User: The target is a response regulatory domain-containing protein from Actinomycetota. How does the starting design, a 74-residue minibinder, sit on it?

Target: MALHVLVYSDDITVRRKVIQGIGTRPDSALPPLEFVEVATGPMVIERLAAAGIDLAILDGEATPFGGMGVAKQVKDEVEAPPPIVVLTGRPQDNWLASWSRAEAVVPRPIDPMRLTATVIDLLGAAAATRR

Starting design: GFSEKEKEILREFIKLIRDPDKNKKELISLYKNKIAVPESMKEIAKVFEKITKSPVAQAIRFYEYYRDELDELQ

Predicted complex (target, then binder):
Amino acid sequence: MALHVLVYSDDITVRRKVIQGIGTRPDSALPPLEFVEVATGPMVIERLAAAGIDLAILDGEATPFGGMGVAKQVKDEVEAPPPIVVLTGRPQDNWLASWSRAEAVVPRPIDPMRLTATVIDLLGAAAATRR
Amino acid sequence: GFSEKEKEILREFIKLIRDPDKNKKELISLYKNKIAVPESMKEIAKVFEKITKSPVAQAIRFYEYYRDELDELQ
Repeated sequence: MALHVLVYSDDITVRRKVIQGIGTRPDSALPPLEFVEVATGPMVIERLAAAGIDLAILDGEATPFGGMGVAKQVKDEVEAPPPIVVLTGRPQDNWLASWSRAEAVVPRPIDPMRLTATVIDLLGAAAATRR
Repeated sequence: GFSEKEKEILREFIKLIRDPDKNKKELISLYKNKIAVPESMKEIAKVFEKITKSPVAQAIRFYEYYRDELDELQ
């Protein structure tokens, strides 16, 4: 039984770095991860409104729909959304990520260890809440 | 490009959006009344209004869309 992690960016290179940095078994205490790649903002909304996503990683530098606005829309409009990680690109935009209501913010360039630790923590917390 | 009056409106937007919880009422007013004054901005604001009913999400998307232009004003 896999955990599903949505990865949003219009840039396939960003999605690949995220997926390769985390891997499918980042923590032996968690089920393996399956990644759901999404390239457009409207599809993020549609996919998160459906069941089955355990965590979402949204690229704040994505175009034309940046991940911070997408995250805020998800938090306001999707019932019981999963935890959200926003990848920030420019240091001057870090303050914007707090309004998105994302549970975590990870700056680019992506540090795989920091991103992986963040994902493990959020997925572990969600599992504990379900108990 | 933006006129000097339009730039002043956008600089006010930049200041208010830095704390949207504190400035929510002012952001809603600015977004609907002042930012919508430039015709090109009106069209983009209408697109975002159709995508989401969250005024803060509309403002964040507006900032993200014009990110490079707004940086030049800061």

Advisor: The binder's helix 4 lies across target Met68, Gly69, Lys72 and Leu96, and forms salt bridges with target Glu61, Arg90 and Asp93. Helix 3 covers target Phe65, while helix 1 and the following loop meet target Trp95 and Trp99. All structures and binding outcomes here are predicted rather than measured.

User: What does Ser54Asn do in the binder loop before helix 4?

Advisor: Predicted binding is essentially unchanged. Serine hydrogen-bonds to target Asp76, whereas asparagine only grazes it, and the loop's bonds to target Glu77 also go. These links appear dispensable, and the starting design remains the baseline.

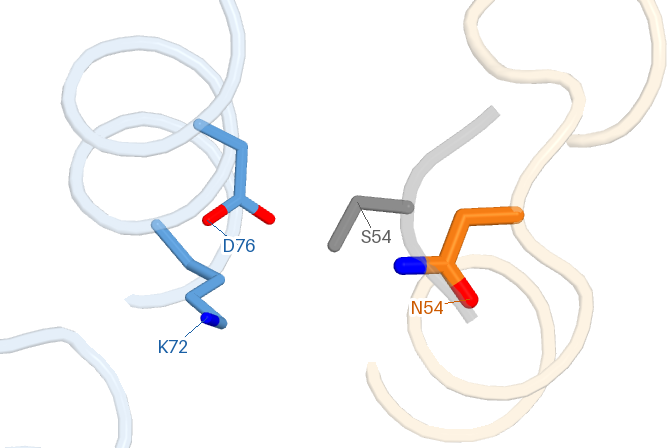
Ser54Asn near target Lys72 and Asp76, with the old side chain gray, the new one orange and target residues blue. Here and below, any dashes link polar atoms that lie close in one sampled model; the discussion ignores those that don't recur across predictions.

User: And Ile60Val, in helix 4?

Advisor: It is predicted to boost binding greatly and becomes the baseline. Isoleucine touches target Met68, Gly69, Lys72, Leu96 and Trp99; the smaller valine rests against Trp95 and Trp99. Binder Pro20 and Val47 gain contacts with target Trp95 and Phe65 respectively, so less bulk may let the surfaces settle together.

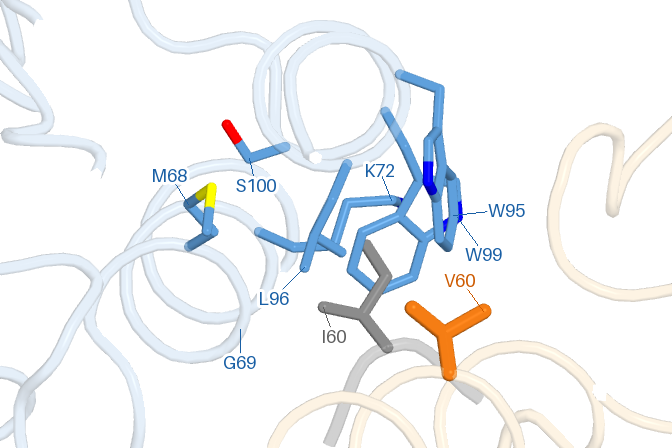
Ile60Val among target Met68, Lys72, Trp95, Leu96 and Trp99.

User: How does Arg61Tyr fare next door?

Advisor: It scores above the baseline and is kept. Arginine contacts target Gly69 and hydrogen-bonds to Gln73. Tyrosine does the same, but also lies against target Phe65 and Val70 and bonds to the backbone of Gly69 and Val70. A ring with a polar tip seems to suit this site.

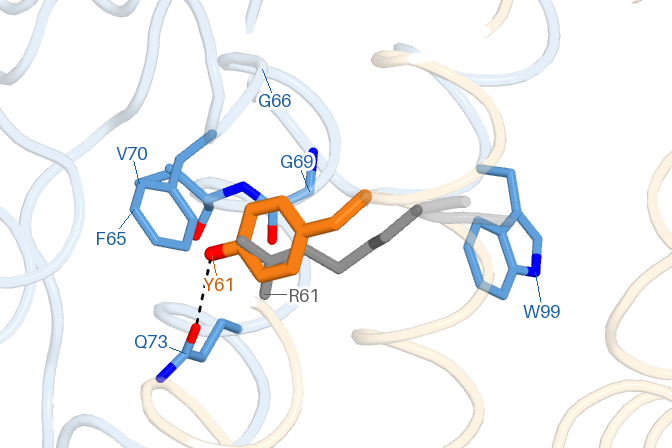
Arg61Tyr with target Phe65, Gly69, Val70 and Gln73.

User: What about Val56Ile, early in helix 4?

Advisor: The predicted effect is neutral, so valine stays. Either side chain leans on target Trp99, and the extra carbon finds no new partner.

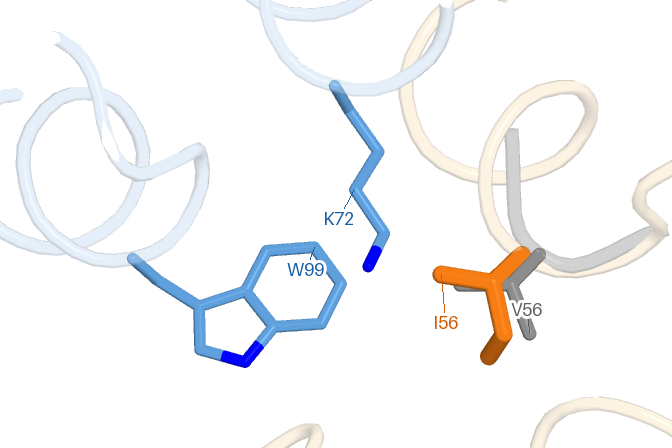
Val56Ile beside target Lys72 and Trp99.

User: What happens with Thr52Tyr, in the loop after helix 3?

Advisor: This change is predicted to diminish binding and is dropped. Threonine touches target Gln73 and hydrogen-bonds to Glu77; tyrosine spreads over both and bonds to Asp76 instead. Binder Ile51 loses touch with target Gly41, but the contacts do not clearly explain the decline.

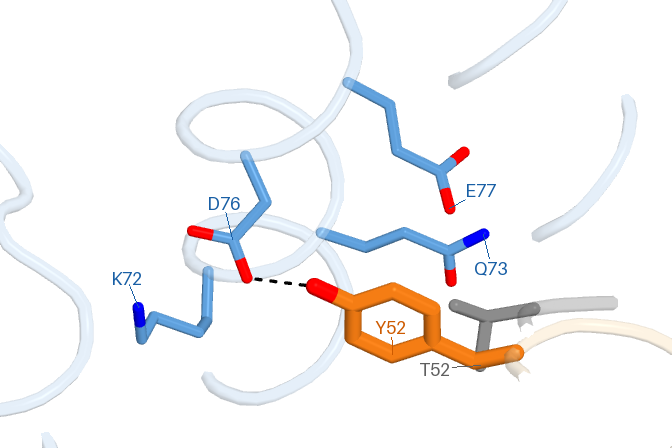
Thr52Tyr near target Gln73, Asp76 and Glu77.

User: And Pro20Glu, in the loop after helix 1?

Advisor: It scores far below the baseline, so proline stays. Proline nestles against target Trp95 and Trp99, while glutamate keeps only Trp99. A flexible, charged side chain is probably a poor substitute for a rigid nonpolar ring beside these aromatics.

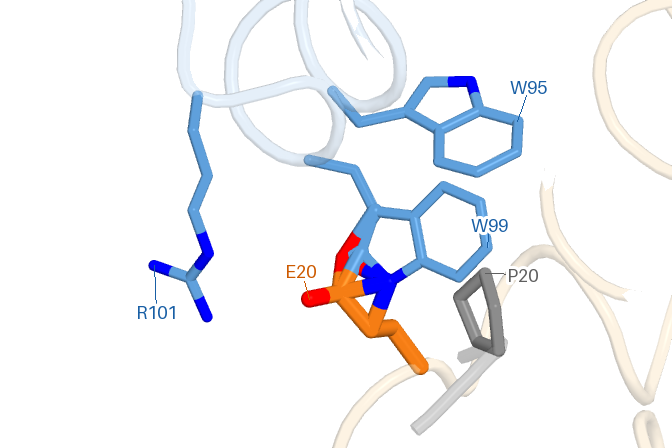
Pro20Glu beside target Trp95 and Trp99.

User: Does Phe48Tyr in helix 3 make a difference?

Advisor: It scores level with the baseline and is not kept. Both rings cover target Pro64 and Phe65. The hydroxyl adds a hydrogen bond to the Pro64 backbone, perhaps offset by lost links from binder Ile51 to target Gly41 and from binder Tyr61 to the target's Gly69 backbone.

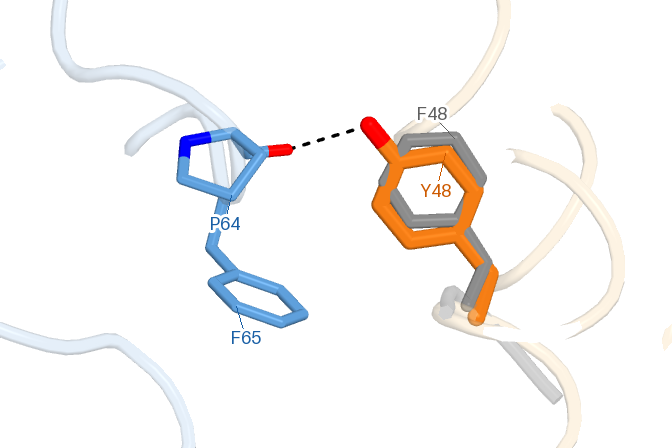
Phe48Tyr with target Pro64 and Phe65.

User: What does Asp71Glu do, late in helix 4?

Advisor: Predicted binding holds steady, and aspartate stays. The longer acid preserves the salt bridge to target Arg90 and adds a hydrogen bond to Gln92, without evident benefit.

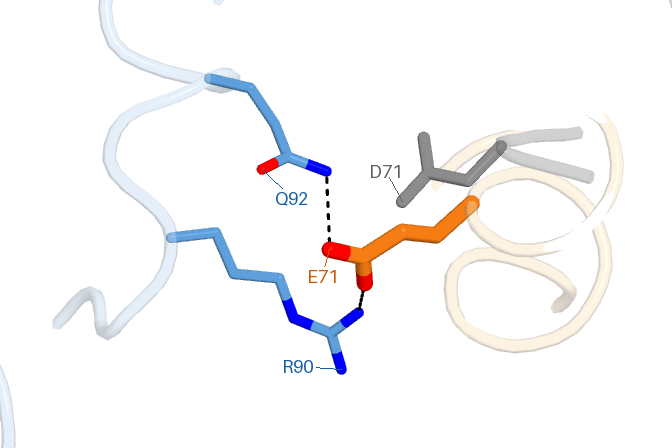
Asp71Glu near target Arg90 and Gln92.

User: And the uncharged Asp71Asn?

Advisor: Again the predicted effect is neutral, and the baseline stands. Asparagine gives up the salt bridge and only brushes target Arg90 and Gln92, suggesting that this charge pair contributes little.

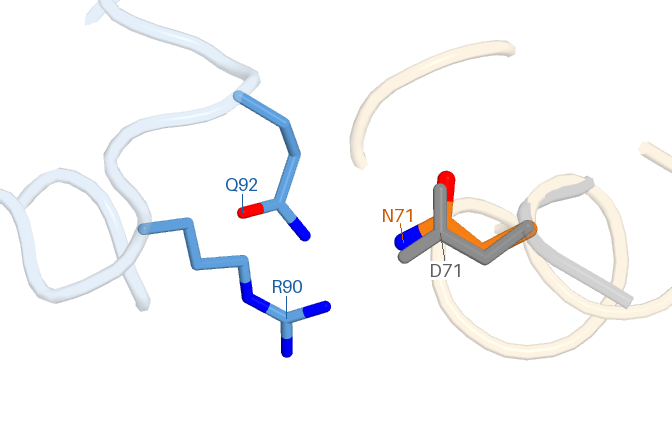
Asp71Asn near target Arg90 and Gln92.

User: How does Tyr61Phe in helix 4 compare?

Advisor: The predicted effect is negative, so tyrosine stays. Phenylalanine still meets target Phe65, Gly69 and Val70, but cannot hydrogen-bond to Gln73 or the nearby backbone. That points to a real contribution from the hydroxyl.

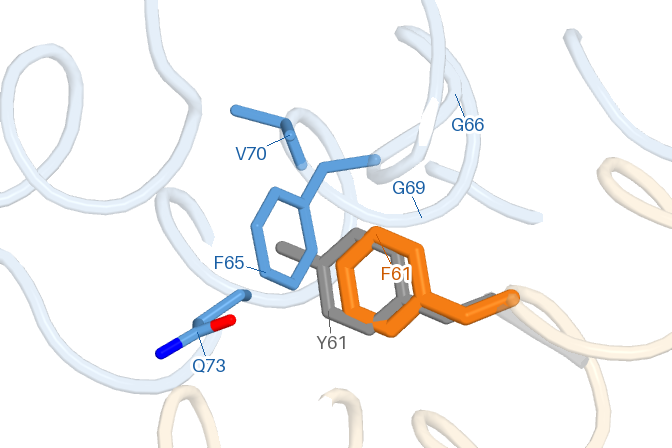
Tyr61Phe with target Phe65, Gly69, Val70 and Gln73.

User: What about Ile51Arg, in helix 3?

Advisor: This step scores below the baseline and is set aside. Isoleucine fits against target Gly41, Pro42, Ile45 and Phe65. Arginine keeps the backbone bond to target Gln73 but loses Gly41 and Ile45, so this patch likely prefers a branched nonpolar side chain.

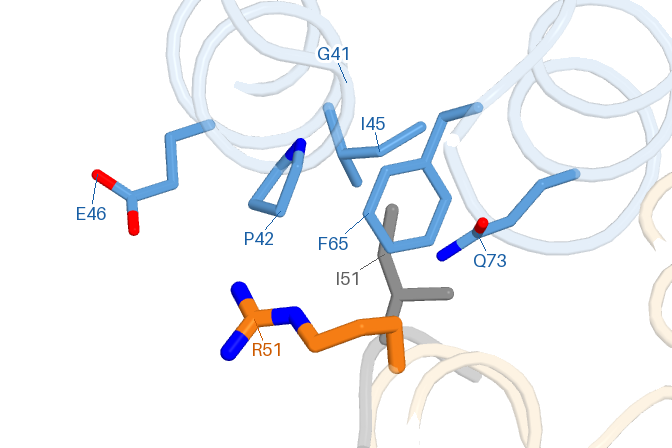
Ile51Arg among target Gly41, Pro42, Ile45 and Phe65.

User: And Tyr65Gly, in helix 4?

Advisor: It is predicted to diminish binding sharply and is dropped. Tyrosine rests on target Pro64, whereas glycine makes no lasting contact. Glycine also tends to destabilize helices, which may add to the cost.

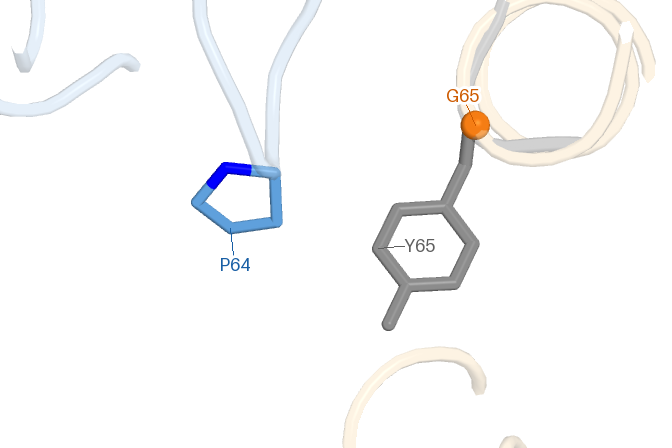
Tyr65Gly beside target Pro64.

User: What does Tyr61Asn do?

Advisor: The predicted effect is strongly negative, and tyrosine remains. Asparagine scarcely reaches target Phe65 and Gly69, losing both the ring contacts and the hydrogen bonds. Since phenylalanine costs less, the ring appears to matter as well as the hydroxyl.

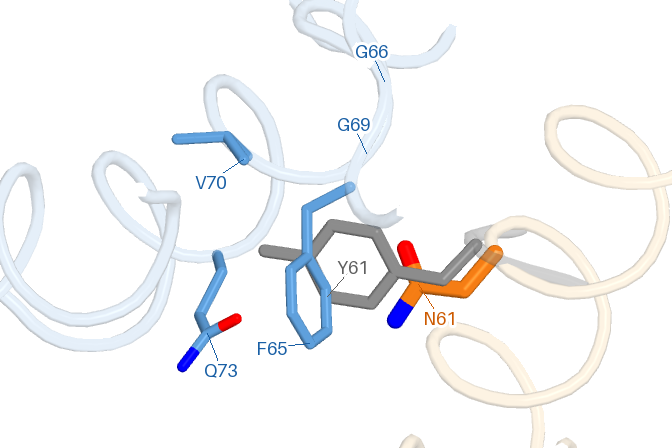
Tyr61Asn with target Phe65, Gly69, Val70 and Gln73.

User: How does Ile14Leu fare in helix 1?

Advisor: It scores about even with the baseline, so isoleucine stays. Neither residue keeps in contact with the target, and the two are similar in size and character.

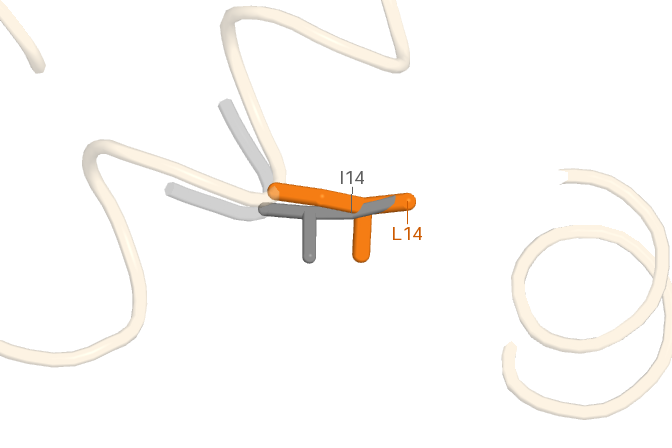
Ile14Leu in the binder, with no target residue close enough to draw.

User: And Asp21Met, in the loop that follows?

Advisor: Predicted binding hardly moves, and aspartate is retained. Its hydrogen bond and contact with target Trp99 disappear, and methionine finds no stable partner. Binder Ile17 and Leu27 engage that tryptophan instead, which may compensate.

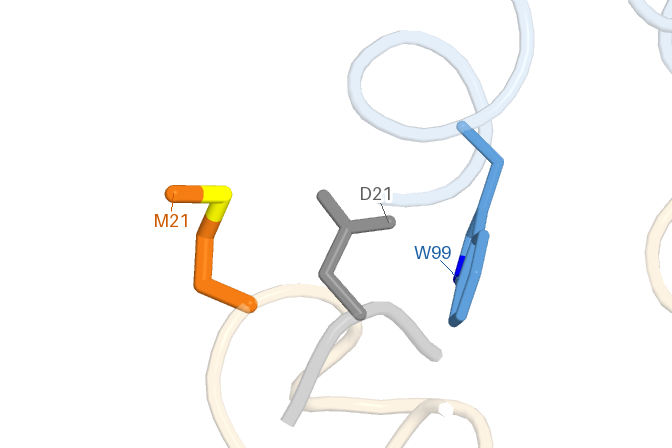
Asp21Met near target Trp99.

User: What happens with Ala57Leu, in helix 4?

Advisor: It is predicted to boost binding and joins the baseline. Alanine only skims target Lys72, while leucine lies along Lys72 and Gln73, plausibly against their hydrocarbon stems. That seems to outweigh binder Thr52 losing its links to target Gln73 and Glu77.

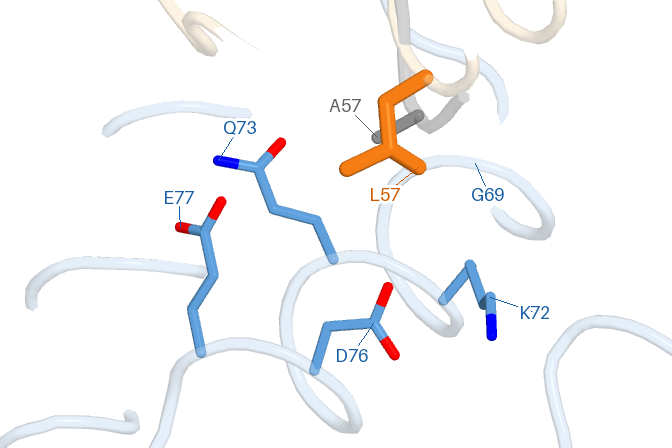
Ala57Leu beside target Lys72 and Gln73.

User: What about Tyr63Phe, on the same helix?

Advisor: The predicted effect is neutral, so tyrosine stays. The ring still contacts target Trp95 and Leu96, though the hydrogen bond to Asp93 goes, as does binder Arg67's bond to target Gly60. This hydroxyl appears optional, unlike the one on binder Tyr61.

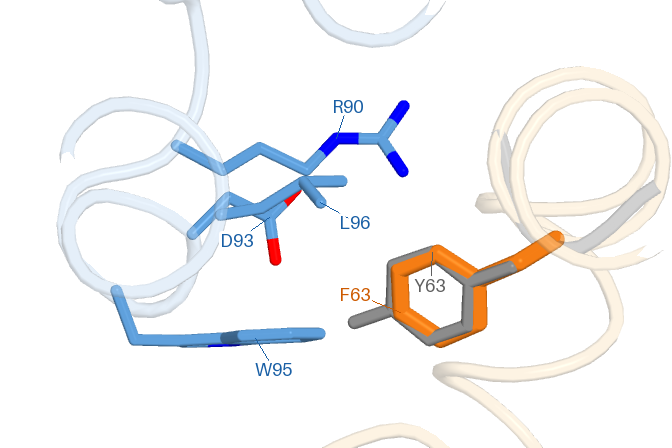
Tyr63Phe with target Asp93, Trp95 and Leu96.

User: And Asp71Gln?

Advisor: It scores alongside the baseline and is not adopted. Glutamine replaces the salt bridge to target Arg90 with a hydrogen bond and keeps the bond to Gln92 that aspartate now makes. Charge again seems unnecessary here.

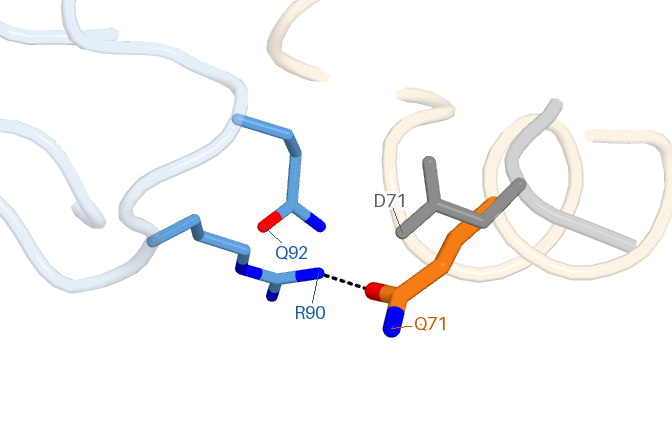
Asp71Gln near target Arg90 and Gln92.

User: What does Glu64Gln do, midway along helix 4?

Advisor: Predicted binding is much the same, and glutamate stays. Both residues sit against target Gly66, Met68 and Leu96 and hydrogen-bond to the Gly69 backbone. Glutamine trades a backbone bond at target Met68 for one at Gly60, which binder Arg67 releases. Shape and hydrogen bonding may matter more than charge.

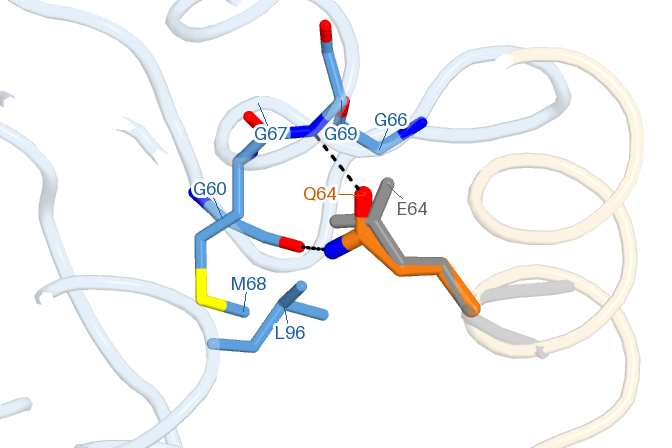
Glu64Gln among target Gly60, Gly66, Met68, Gly69 and Leu96.

User: Which design ranks highest overall?

Advisor: The one carrying Ala57Leu/Ile60Val/Arg61Tyr. It scores far above the start, and its interface is predicted with confidence.

Its sequence: GFSEKEKEILREFIKLIRDPDKNKKELISLYKNKIAVPESMKEIAKVFEKITKSPVLQAVYFYEYYRDELDELQ

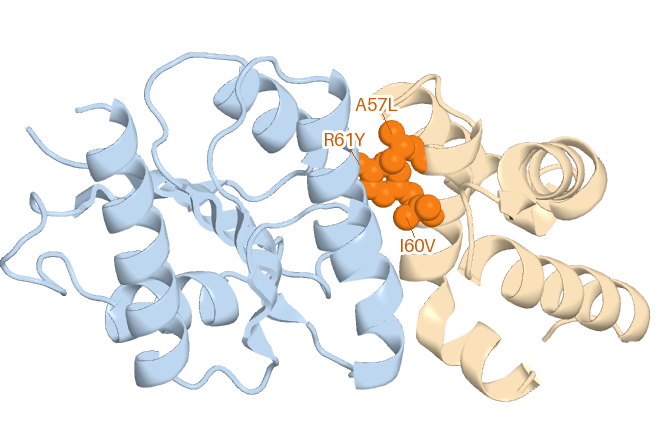
The whole complex, with the target pale blue, the binder pale orange and the Ala57Leu/Ile60Val/Arg61Tyr side chains as orange spheres.

User: So what does this target want from a binder?

Advisor: The predictions favor a closely fitted helix 4: leucine at 57 along target Lys72 and Gln73, compact valine at 60 by target Trp99, and tyrosine at 61, offering both a ring for target Phe65 and a hydroxyl for hydrogen bonds. Around that core, they favor binder Pro20 against the target's tryptophans, binder Ile51 on the nonpolar patch by target Pro42, and binder Tyr65 on target Pro64.

They tolerate either phenylalanine or tyrosine at binder positions 48 and 63, and neutral amides at 64 and 71. They disfavor glutamate at 20, arginine at 51, bulky tyrosine at 52, glycine at 65, and stripping the hydroxyl or the ring from 61.